# Substitutions in a nanobody modelled against TdiR

An arginine projects from a helix of TdiR, a transcriptional regulatory protein from Hyphomicrobiales, at the site examined here. Glutamates flank it along the helix, and a largely nonpolar surface lies alongside. No binding measurements enter this account; every structure and outcome is a prediction.

Target sequence: MGDLRRTIAVVDDDASIRRSVGRLVNAYGFANIEYASAEAFLVRDPAVAIDCLVLDIDLGGISGIELQHRLKEAGVNLPVIFITALEDNRLRTEAEREGCIAYLRKPFAGSVLIAAIKKALGL

Starting nanobody: EVQLVESGGGLVQAGGSLRLFCAASGFTSPGLLEAWLRQAPGKRREWVALIFNDGSIYYADSVKDRFTISRDNAKNTVSLQMNSLKPEDTAIYFCARIFPGLQILWGQGTQVTVSS

Folding the sequences together gives this model.
């Protein structure tokens, strides 16, 4: 039985970003699982519990905002933290309308992401 | 007891075509989306094509313009037309139905082998 770590899923098509975020969340005691696309996330093993989603907006297929919408349609109550290189206030407004926990622009301070994750988890 | 059952697999020459079909072995409700995935020897299962209830379709880059997913709602079946097949398309192909809440009903898989 042991300690149940909270698991952060990282969805970003940039492997460097996935690695950096993964190392960061691991350093703060969270487990991490990486996905290179929204599509890969959607077909993941559902037995793997995910507590929070760190989600890039600009993905090659299904966008991060579309993924958030599809998850809501599916009845999945998963806290979402967006990360993006895009400087578009319309995207921020849309993400906030859908109820994201936070919207962070790349590059972001690691402390800011960790604070957002703790907020998502009620820590 | 209820499973998705794939059919249409087999051996085909490079450049050839196959059409895979996926049907439920008994009664099941419609899903949120249907998917085809594949698993090549020694590799992880990877997604190939998705079709949502609203008709939105997505393909993995490796199969774009060669594979076509389609759904027949009257027969509650999903198919995958695979054209211009390459040896690297050799894999076990699985269909999946994903329900609200993201539970997945899997098929047992059908072998596709593409020879040079």
């Amino acid at each position: 039985m042991g300690d149940l770590r909270r698991t952060i899923a990282v969805v970003d098509d940039d492997a460097s970003i996935r690695r950096s975020v993964g190392r960061l969340v691991n350093a703060y005691g969270f487990a991490n699982i990486e996905y290179a696309s929204a599509e890969a996330f959607l077909v993941r093993d559902p037995a793997v519990a995910i507590d929070c989603l760190v989600l890039d907006i600009d993905l090659g297929g299904i966008s991060g905002i579309e993924l958030q919408h599809r998850l809501k349609e599916a009845g999945v109550n998963l806290p979402v933290i967006f990360i993006t290189a895009l400087e578009d206030n319309r995207l921020r407004t849309e993400a906030e309308r859908e109820g994201c926990i936070a919207y962070l622009r790349k590059p972001f301070a690691g402390s800011v992401l960790i604070a957002a994750i703790k907020k998502a988890l009620g820590l | 007891e209820v499973q998705l059952v794939e059919s249409g697999g087999g051996l085909v020459q490079a450049g050839g075509s196959l059409r895979l079909f996926c049907a439920a072995s008994g009664f099941t409700s419609p899903g949120l989306l249907e998917a085809w995935l594949r698993q090549a020897p020694g590799k992880r299962r990877e997604w190939v094509a998705l079709i949502f209830n609203d008709g939105s379709i997505y393909y993995a880059d490796s199969v774009k313009d060669r594979f076509t997913i389609s759904r027949d709602n009257a027969k509650n079946t999903v198919s995958l037309q695979m054209n211009s097949l390459k040896p690297e398309d050799t894999a076990i192909y699985f269909c999946a139905r994903i329900f609200p809440g993201l539970q997945i009903l899997w098929g047992q898989g059908t072998q596709v082998t593409v020879s040079s």

Residues are numbered sequentially along each chain, not by an antibody convention. The arginine is target R70, and the starting nanobody meets it with F52, D54 and S56 of CDR2. Framework residues L37 and W47 cover the target helix bearing E39, A40 and V43, while CDR3 reaches target P46, A74 and V76. Each variant is made from the best design so far and compared with it.

## CDR2 and the flank of CDR3

When it comes to Y58N, predicted binding stays about where it was. In CDR2, Y58 lies against target G61 and I62 and hydrogen-bonds to E66. Asparagine keeps I62 and picks up target E39, but gives up G61 and E66, and binder I98 leaves target V43. The tyrosine's hydrogen bond therefore appears dispensable, although with no gain Y58 stays.

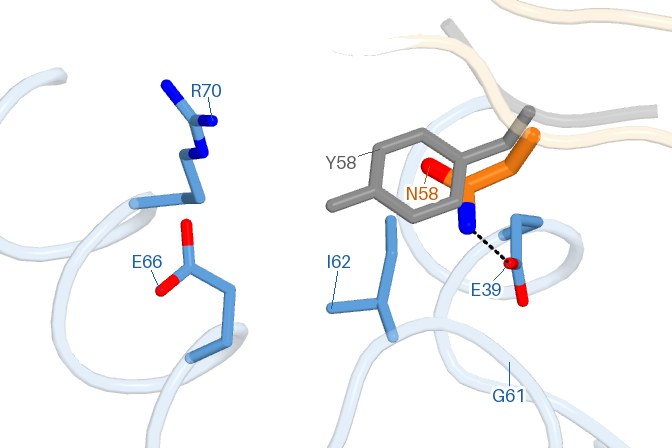
Y58N beside target E39, G61, I62 and E66, with the old side chain gray, the new one orange and target residues blue. Only one of the repeated predictions is pictured each time, with dashes for its possible hydrogen bonds; only those that persist from model to model count as bonds in the text.

The F52V/D54R variant is predicted to bind far worse than the best design so far. F52 normally rests on target I62 and R70, and D54 forms a salt bridge with R70. The variant cannot be placed reliably on the target. Losing the ring and setting a positive charge near R70 are both plausible causes, and this pair does not separate them.

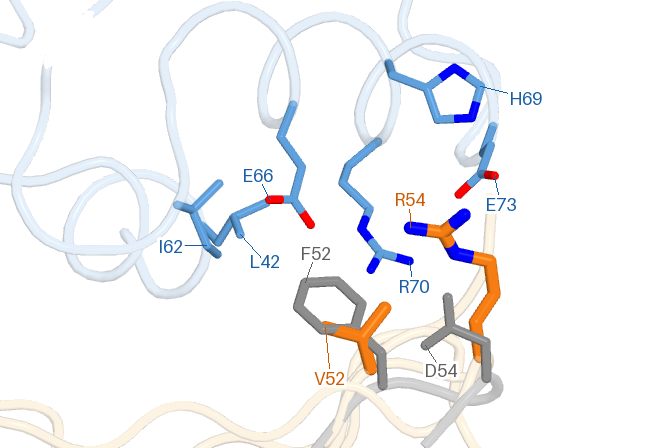
F52V/D54R laid onto the earlier design's pose, near target I62, R70 and E73.

I104T registers as roughly neutral for predicted affinity. This CDR3 isoleucine sits against target V43 and P46, whereas the smaller, more polar threonine only grazes P46. That packing seems to contribute little, and I104 is retained.

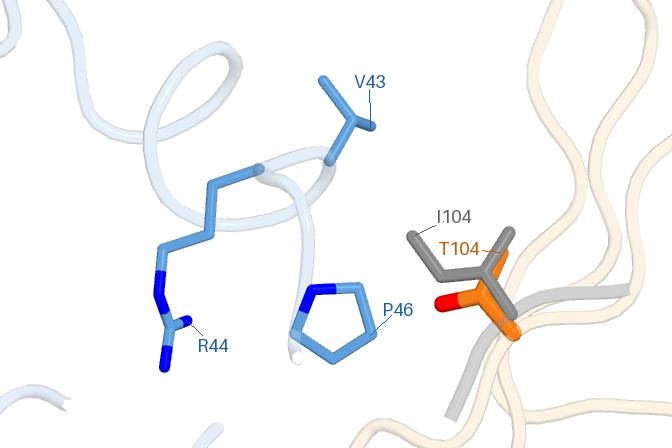
I104T with target V43, R44 and P46.

With Y58L/G101L, modelled binding falls sharply, and no dependable pose emerges. Leucine at 58 cannot make the tyrosine's hydrogen bond to target E66, though Y58N lost that bond harmlessly. G101 in CDR3 forms a backbone-to-backbone hydrogen bond with target A74, which a side chain might disturb. Neither substitution can be blamed separately here.

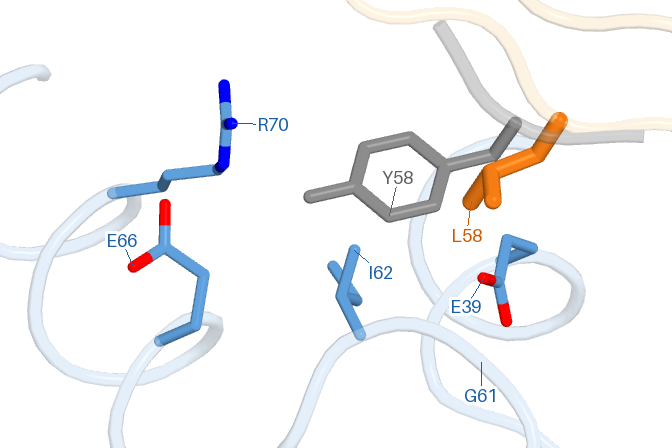
Y58L with target G61, I62 and E66.

## The surface around R70

The D54L/G101I variant is judged worse in predicted binding. L54 has no charge to pair with target R70 and merely brushes E73, while I101 loses the backbone bond to A74 and finds no stable partner. Binder W47 and I98 also let go of target A40 and V43, respectively. Binder L33 gains target L42, but this apparently cannot offset the losses.

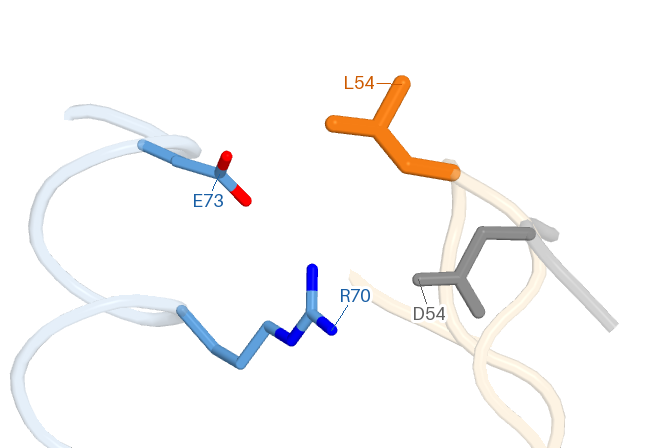
D54L with target R70 and E73.

A35F/F52D signals a large loss of predicted affinity. In CDR1, F35 lies against target L42 and V43, where alanine only skimmed V43. D52 forms a salt bridge with target R70 but abandons I62, and binder D54 and S56 lose their own bonds to R70. Binder I98 also slips off V43. The new aspartate seems to displace the arginine's existing partners, although the bulk of F35 may share the blame.

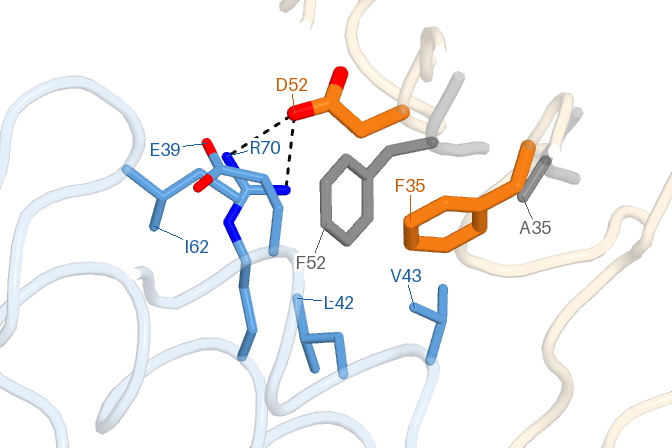
A35F/F52D with target L42, V43, I62 and R70.

For F52Q/I104Y, expected binding gets much worse, and the complex has no trustworthy arrangement. Glutamine replaces the ring over target I62 and R70 with a flexible polar chain, while tyrosine adds bulk where I104 met target V43 and P46. Position 52 is the recurring suspect, but this is again a paired change.

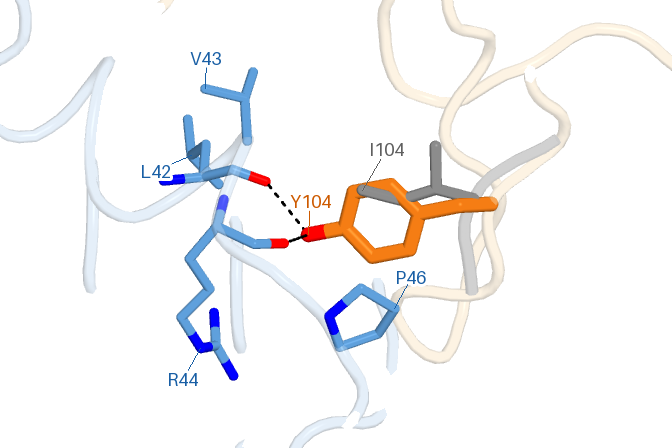
I104Y with target L42, V43, R44 and P46.

The F52K variant is likewise predicted to bind far worse, with no reliable pose. Here a change at 52 alone is enough for the loss. A phenyl ring can cover target I62 and lie along the side chain of R70, whereas lysine offers no flat face and brings a like charge toward the arginine. F52 stays, along with the rest of the starting sequence.

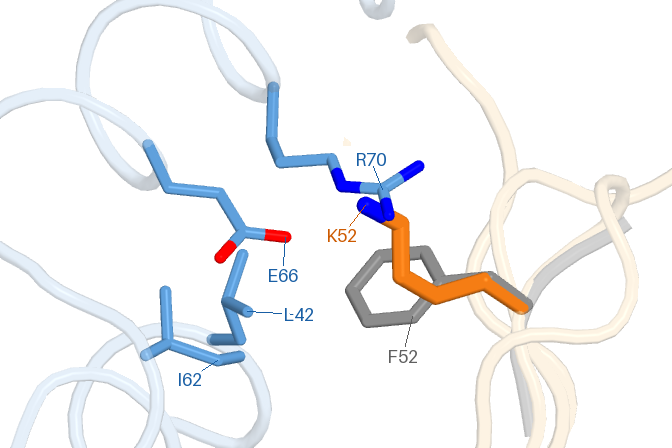
F52K laid onto the earlier design's pose, near target L42, I62, E66 and R70.

S56K/I98V registers as a gain in predicted affinity. In CDR2, K56 trades the serine's hydrogen bond to target R70 for a salt bridge with E66. In CDR3, V98 only lightly touches target L42 and V43, where isoleucine had rested on V43, and binder L33 settles against L42. Either the charge pair or the repacking could be responsible. Both substitutions are carried forward.

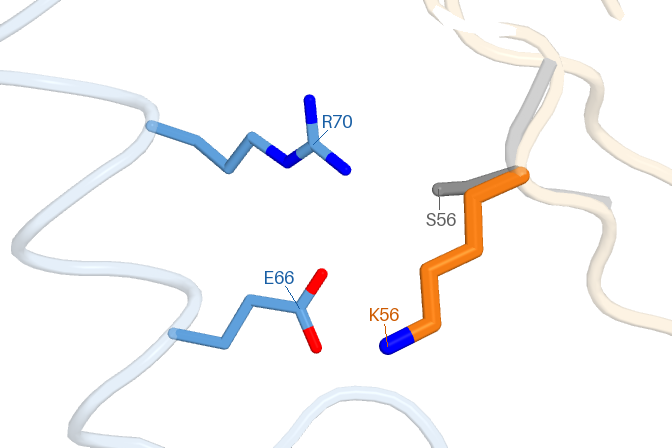
S56K with target E66 and R70.

## The CDR3 loop

When it comes to L102G, predicted binding drops steeply. In the best design so far, L102 sits against target L71 and V76, and glycine leaves only a faint contact with V76. The leucine probably serves as a hydrophobic anchor, and glycine may also loosen the loop. L102 is kept.

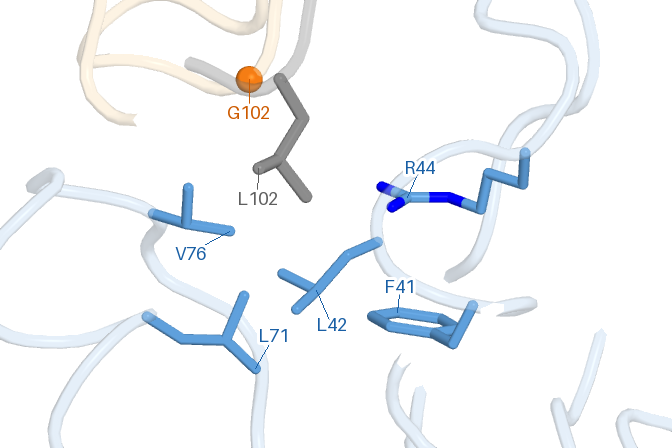
L102G with target L42, L71 and V76.

The Q103S variant is judged about equivalent in predicted binding. Glutamine and serine alike only skim target P46, so this position seems peripheral despite adjoining L102. The substitution is not adopted.

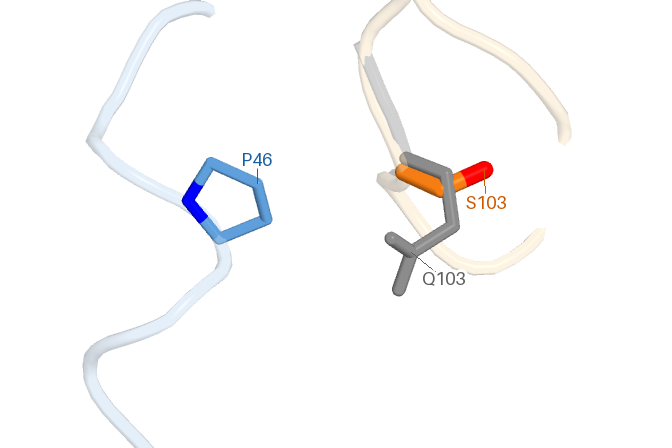
Q103S beside target P46.

## The surface from L42 to A74

L32W points to higher predicted affinity. In the best design so far, this CDR1 leucine makes only slight contact with target A74. Tryptophan spreads over target L42, R70 and A74 and hydrogen-bonds to E73. Its broad ring and NH donor appear to suit a nonpolar surface with an acidic rim. The gain comes even though the salt bridge from binder K56 to target E66 disappears, and W32 is carried forward.

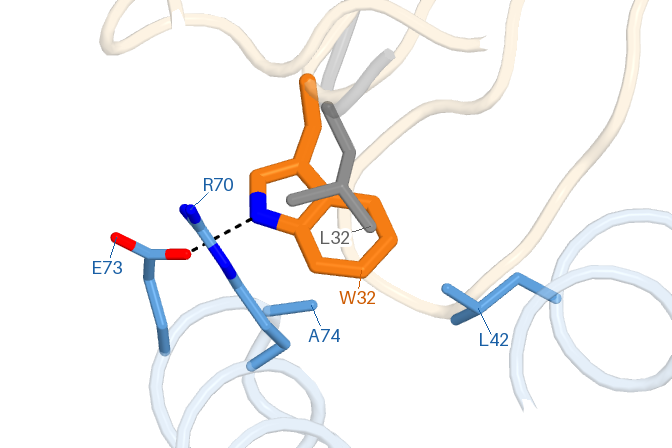
L32W with target L42, R70, E73 and A74.

With L50W/Y58Q, modelled binding gets far worse. In CDR2, W50 keeps the leucine's contact with target E39 and adds L42, while Q58 holds I62 but loses G61 and E66. The K56 salt bridge returns, yet binder W47, F52 and I104 lose target A40, L42 and P46, respectively. Since the similar Y58N was tolerated, crowding by W50 is the likelier cause, though it is not tested alone. Both substitutions are dropped.

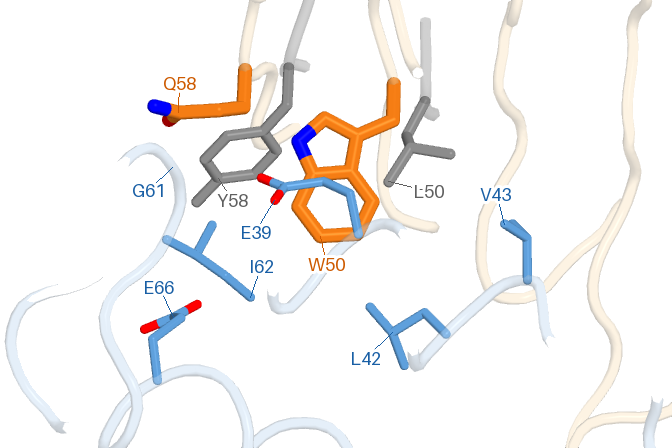
L50W/Y58Q with target E39, L42, I62 and E66.

The G101L/I104R variant is predicted to bind about as well as the best design so far. L101 preserves the backbone bond to target A74 and adds contact with G75, so glycine is not indispensable. R104 lies along target V43, R44 and P46 and hydrogen-bonds to the backbone of L42 and R44, and the K56 salt bridge reappears. Repulsion between R104 and target R44 may cancel these additions. Neither substitution is kept.

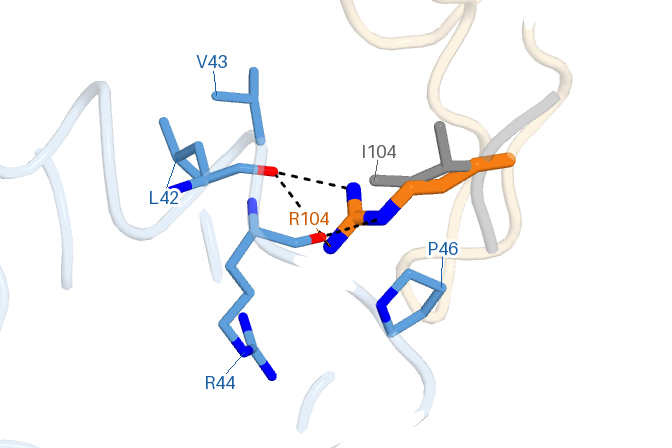
I104R with target L42, V43, R44 and P46.

F52T/G101S signals a large drop in predicted affinity. F52 now spans target L42, I62 and R70, but threonine holds none of them, and S101 retains only a trace of contact with A74. Binder W32 leaves target E73 and A74 for I62, and L33 loses L42. Binder L102 and W106 pick up target A74 and V43, respectively. The interface seems to shift unfavorably without the ring, although S101 may contribute.

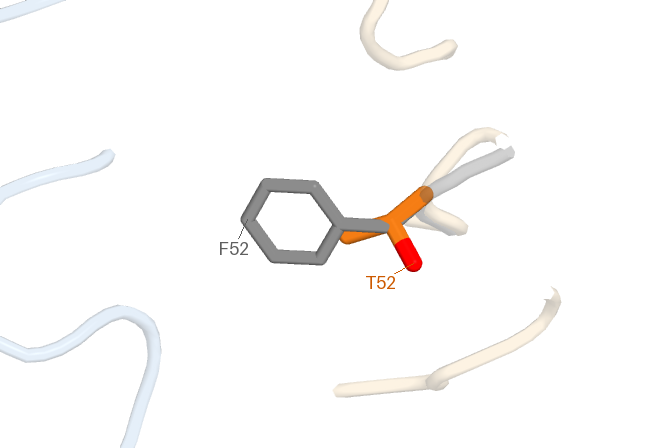
F52T with the old binder laid onto the new pose, where no target residue is close enough to be drawn.

## E73 and the adjoining helix face

For N53H/P100R, predicted binding gets better. Before the change, N53 in CDR2 and P100 in CDR3 only graze target E73 and A74, respectively. H53 lies against E73 and hydrogen-bonds to it, while R100 rests on A74 and bonds to the backbone of E73. Longer side chains with hydrogen-bond donors plausibly suit this acidic helix end, but their shares of the gain are unknown. Both are carried forward.

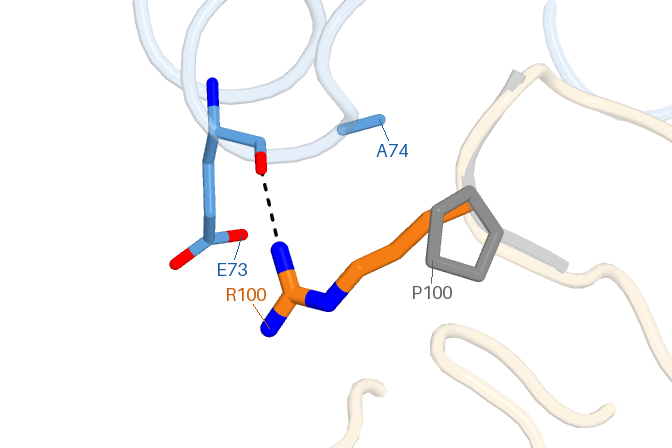
P100R with target E73 and A74.

The F52L/D54S variant is judged far worse in predicted binding and yields no dependable pose. Leucine stays hydrophobic but lacks the flat ring that covers target L42, I62 and R70. Serine relieves the close approach of D54 to the like-charged target E73, but forfeits the salt bridge with R70. Either loss could matter.

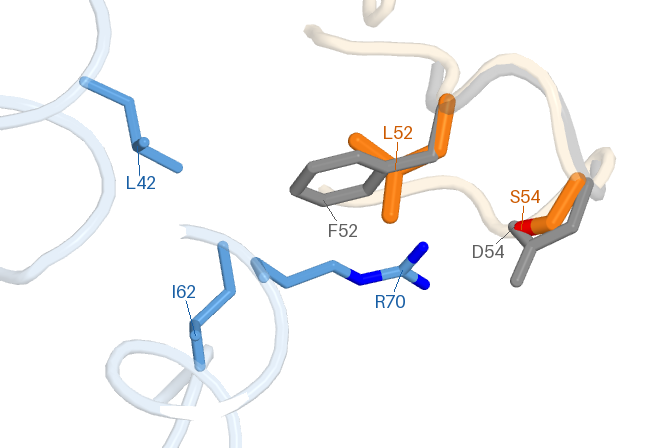
F52L/D54S laid onto the earlier design's pose, near target L42, I62 and R70.

F52I/G101N registers as a severe loss of predicted affinity. I52 only brushes target I62, N101 loses the backbone bond to A74, and binder W32 no longer bonds to E73. As with valine and leucine, an aliphatic side chain appears to be a poor stand-in for the ring, though each of them came with a second substitution.

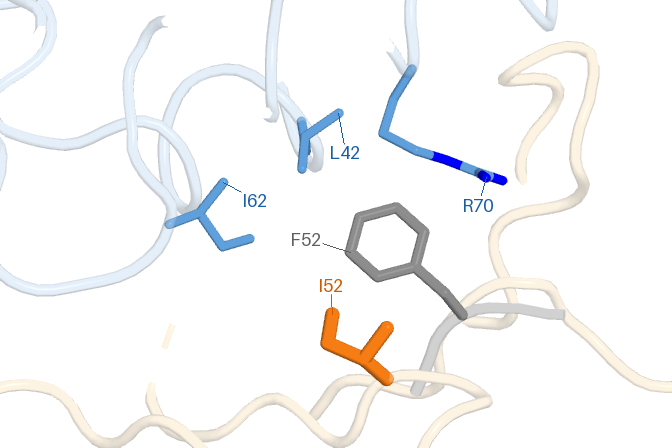
F52I with target L42, I62 and R70.

When it comes to D54R alone, predicted binding gets worse. R54 gives up the salt bridge with target R70 and forms no lasting contact, even with E73 nearby. Binder H53 also loses its hydrogen bond to E73. Pairing with R70 thus seems to outweigh any repulsion from E73, and D54 stays. The milder loss than with F52V/D54R suggests that F52V contributed there, although the parent designs differ.

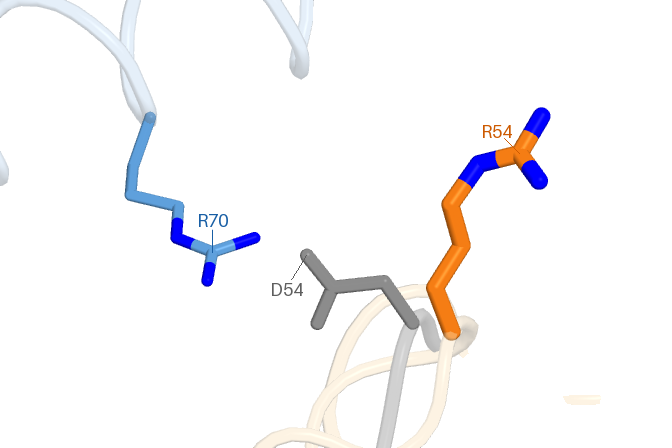
D54R with target R70.

## The resulting interface

The best design overall carries L32W/N53H/S56K/I98V/P100R. It is predicted to bind far better than the starting nanobody, and its interface is modelled with confidence. K56 and V98 hold no firm target contacts in this model, so their role remains uncertain.

Final nanobody: EVQLVESGGGLVQAGGSLRLFCAASGFTSPGWLEAWLRQAPGKRREWVALIFHDGKIYYADSVKDRFTISRDNAKNTVSLQMNSLKPEDTAIYFCARVFRGLQILWGQGTQVTVSS

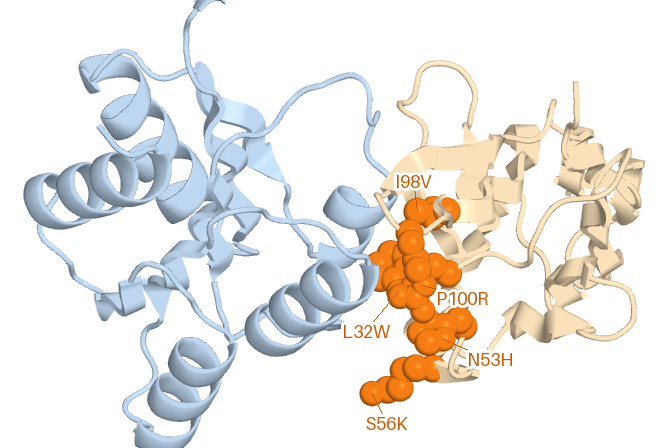
The final complex, with the target pale blue, the binder pale orange and the side chains that differ from the start as orange spheres.

## What TdiR asks of a binder

The predictions favor a pair of aromatic residues against target L42 and R70: phenylalanine at binder position 52, which also covers I62, and tryptophan at 32, which reaches E73 and A74. They favor aspartate at 54 to pair with R70 and a hydrophobic side chain such as leucine at 102, against V76. Hydrogen-bond donors toward E73, supplied jointly by H53 and R100, also appear useful. Binder L37, W47 and L50 cover the target's E39 to V43 helix.

Positions 58, 103 and 104 each accept a smaller polar residue with little predicted effect. At 101, the backbone bond to target A74 may matter more than glycine itself, since the only tolerated variant there preserves it.

The predictions argue against replacing F52, as every variant that does so fares far worse, and against reversing the charge at 54 or removing the side chain at 102. Added bulk at 35 or 50 is suspect, though seen only in pairs. New contacts there coincide with the loss of established ones, so the modelled interface appears to reward additions that leave its core packing intact.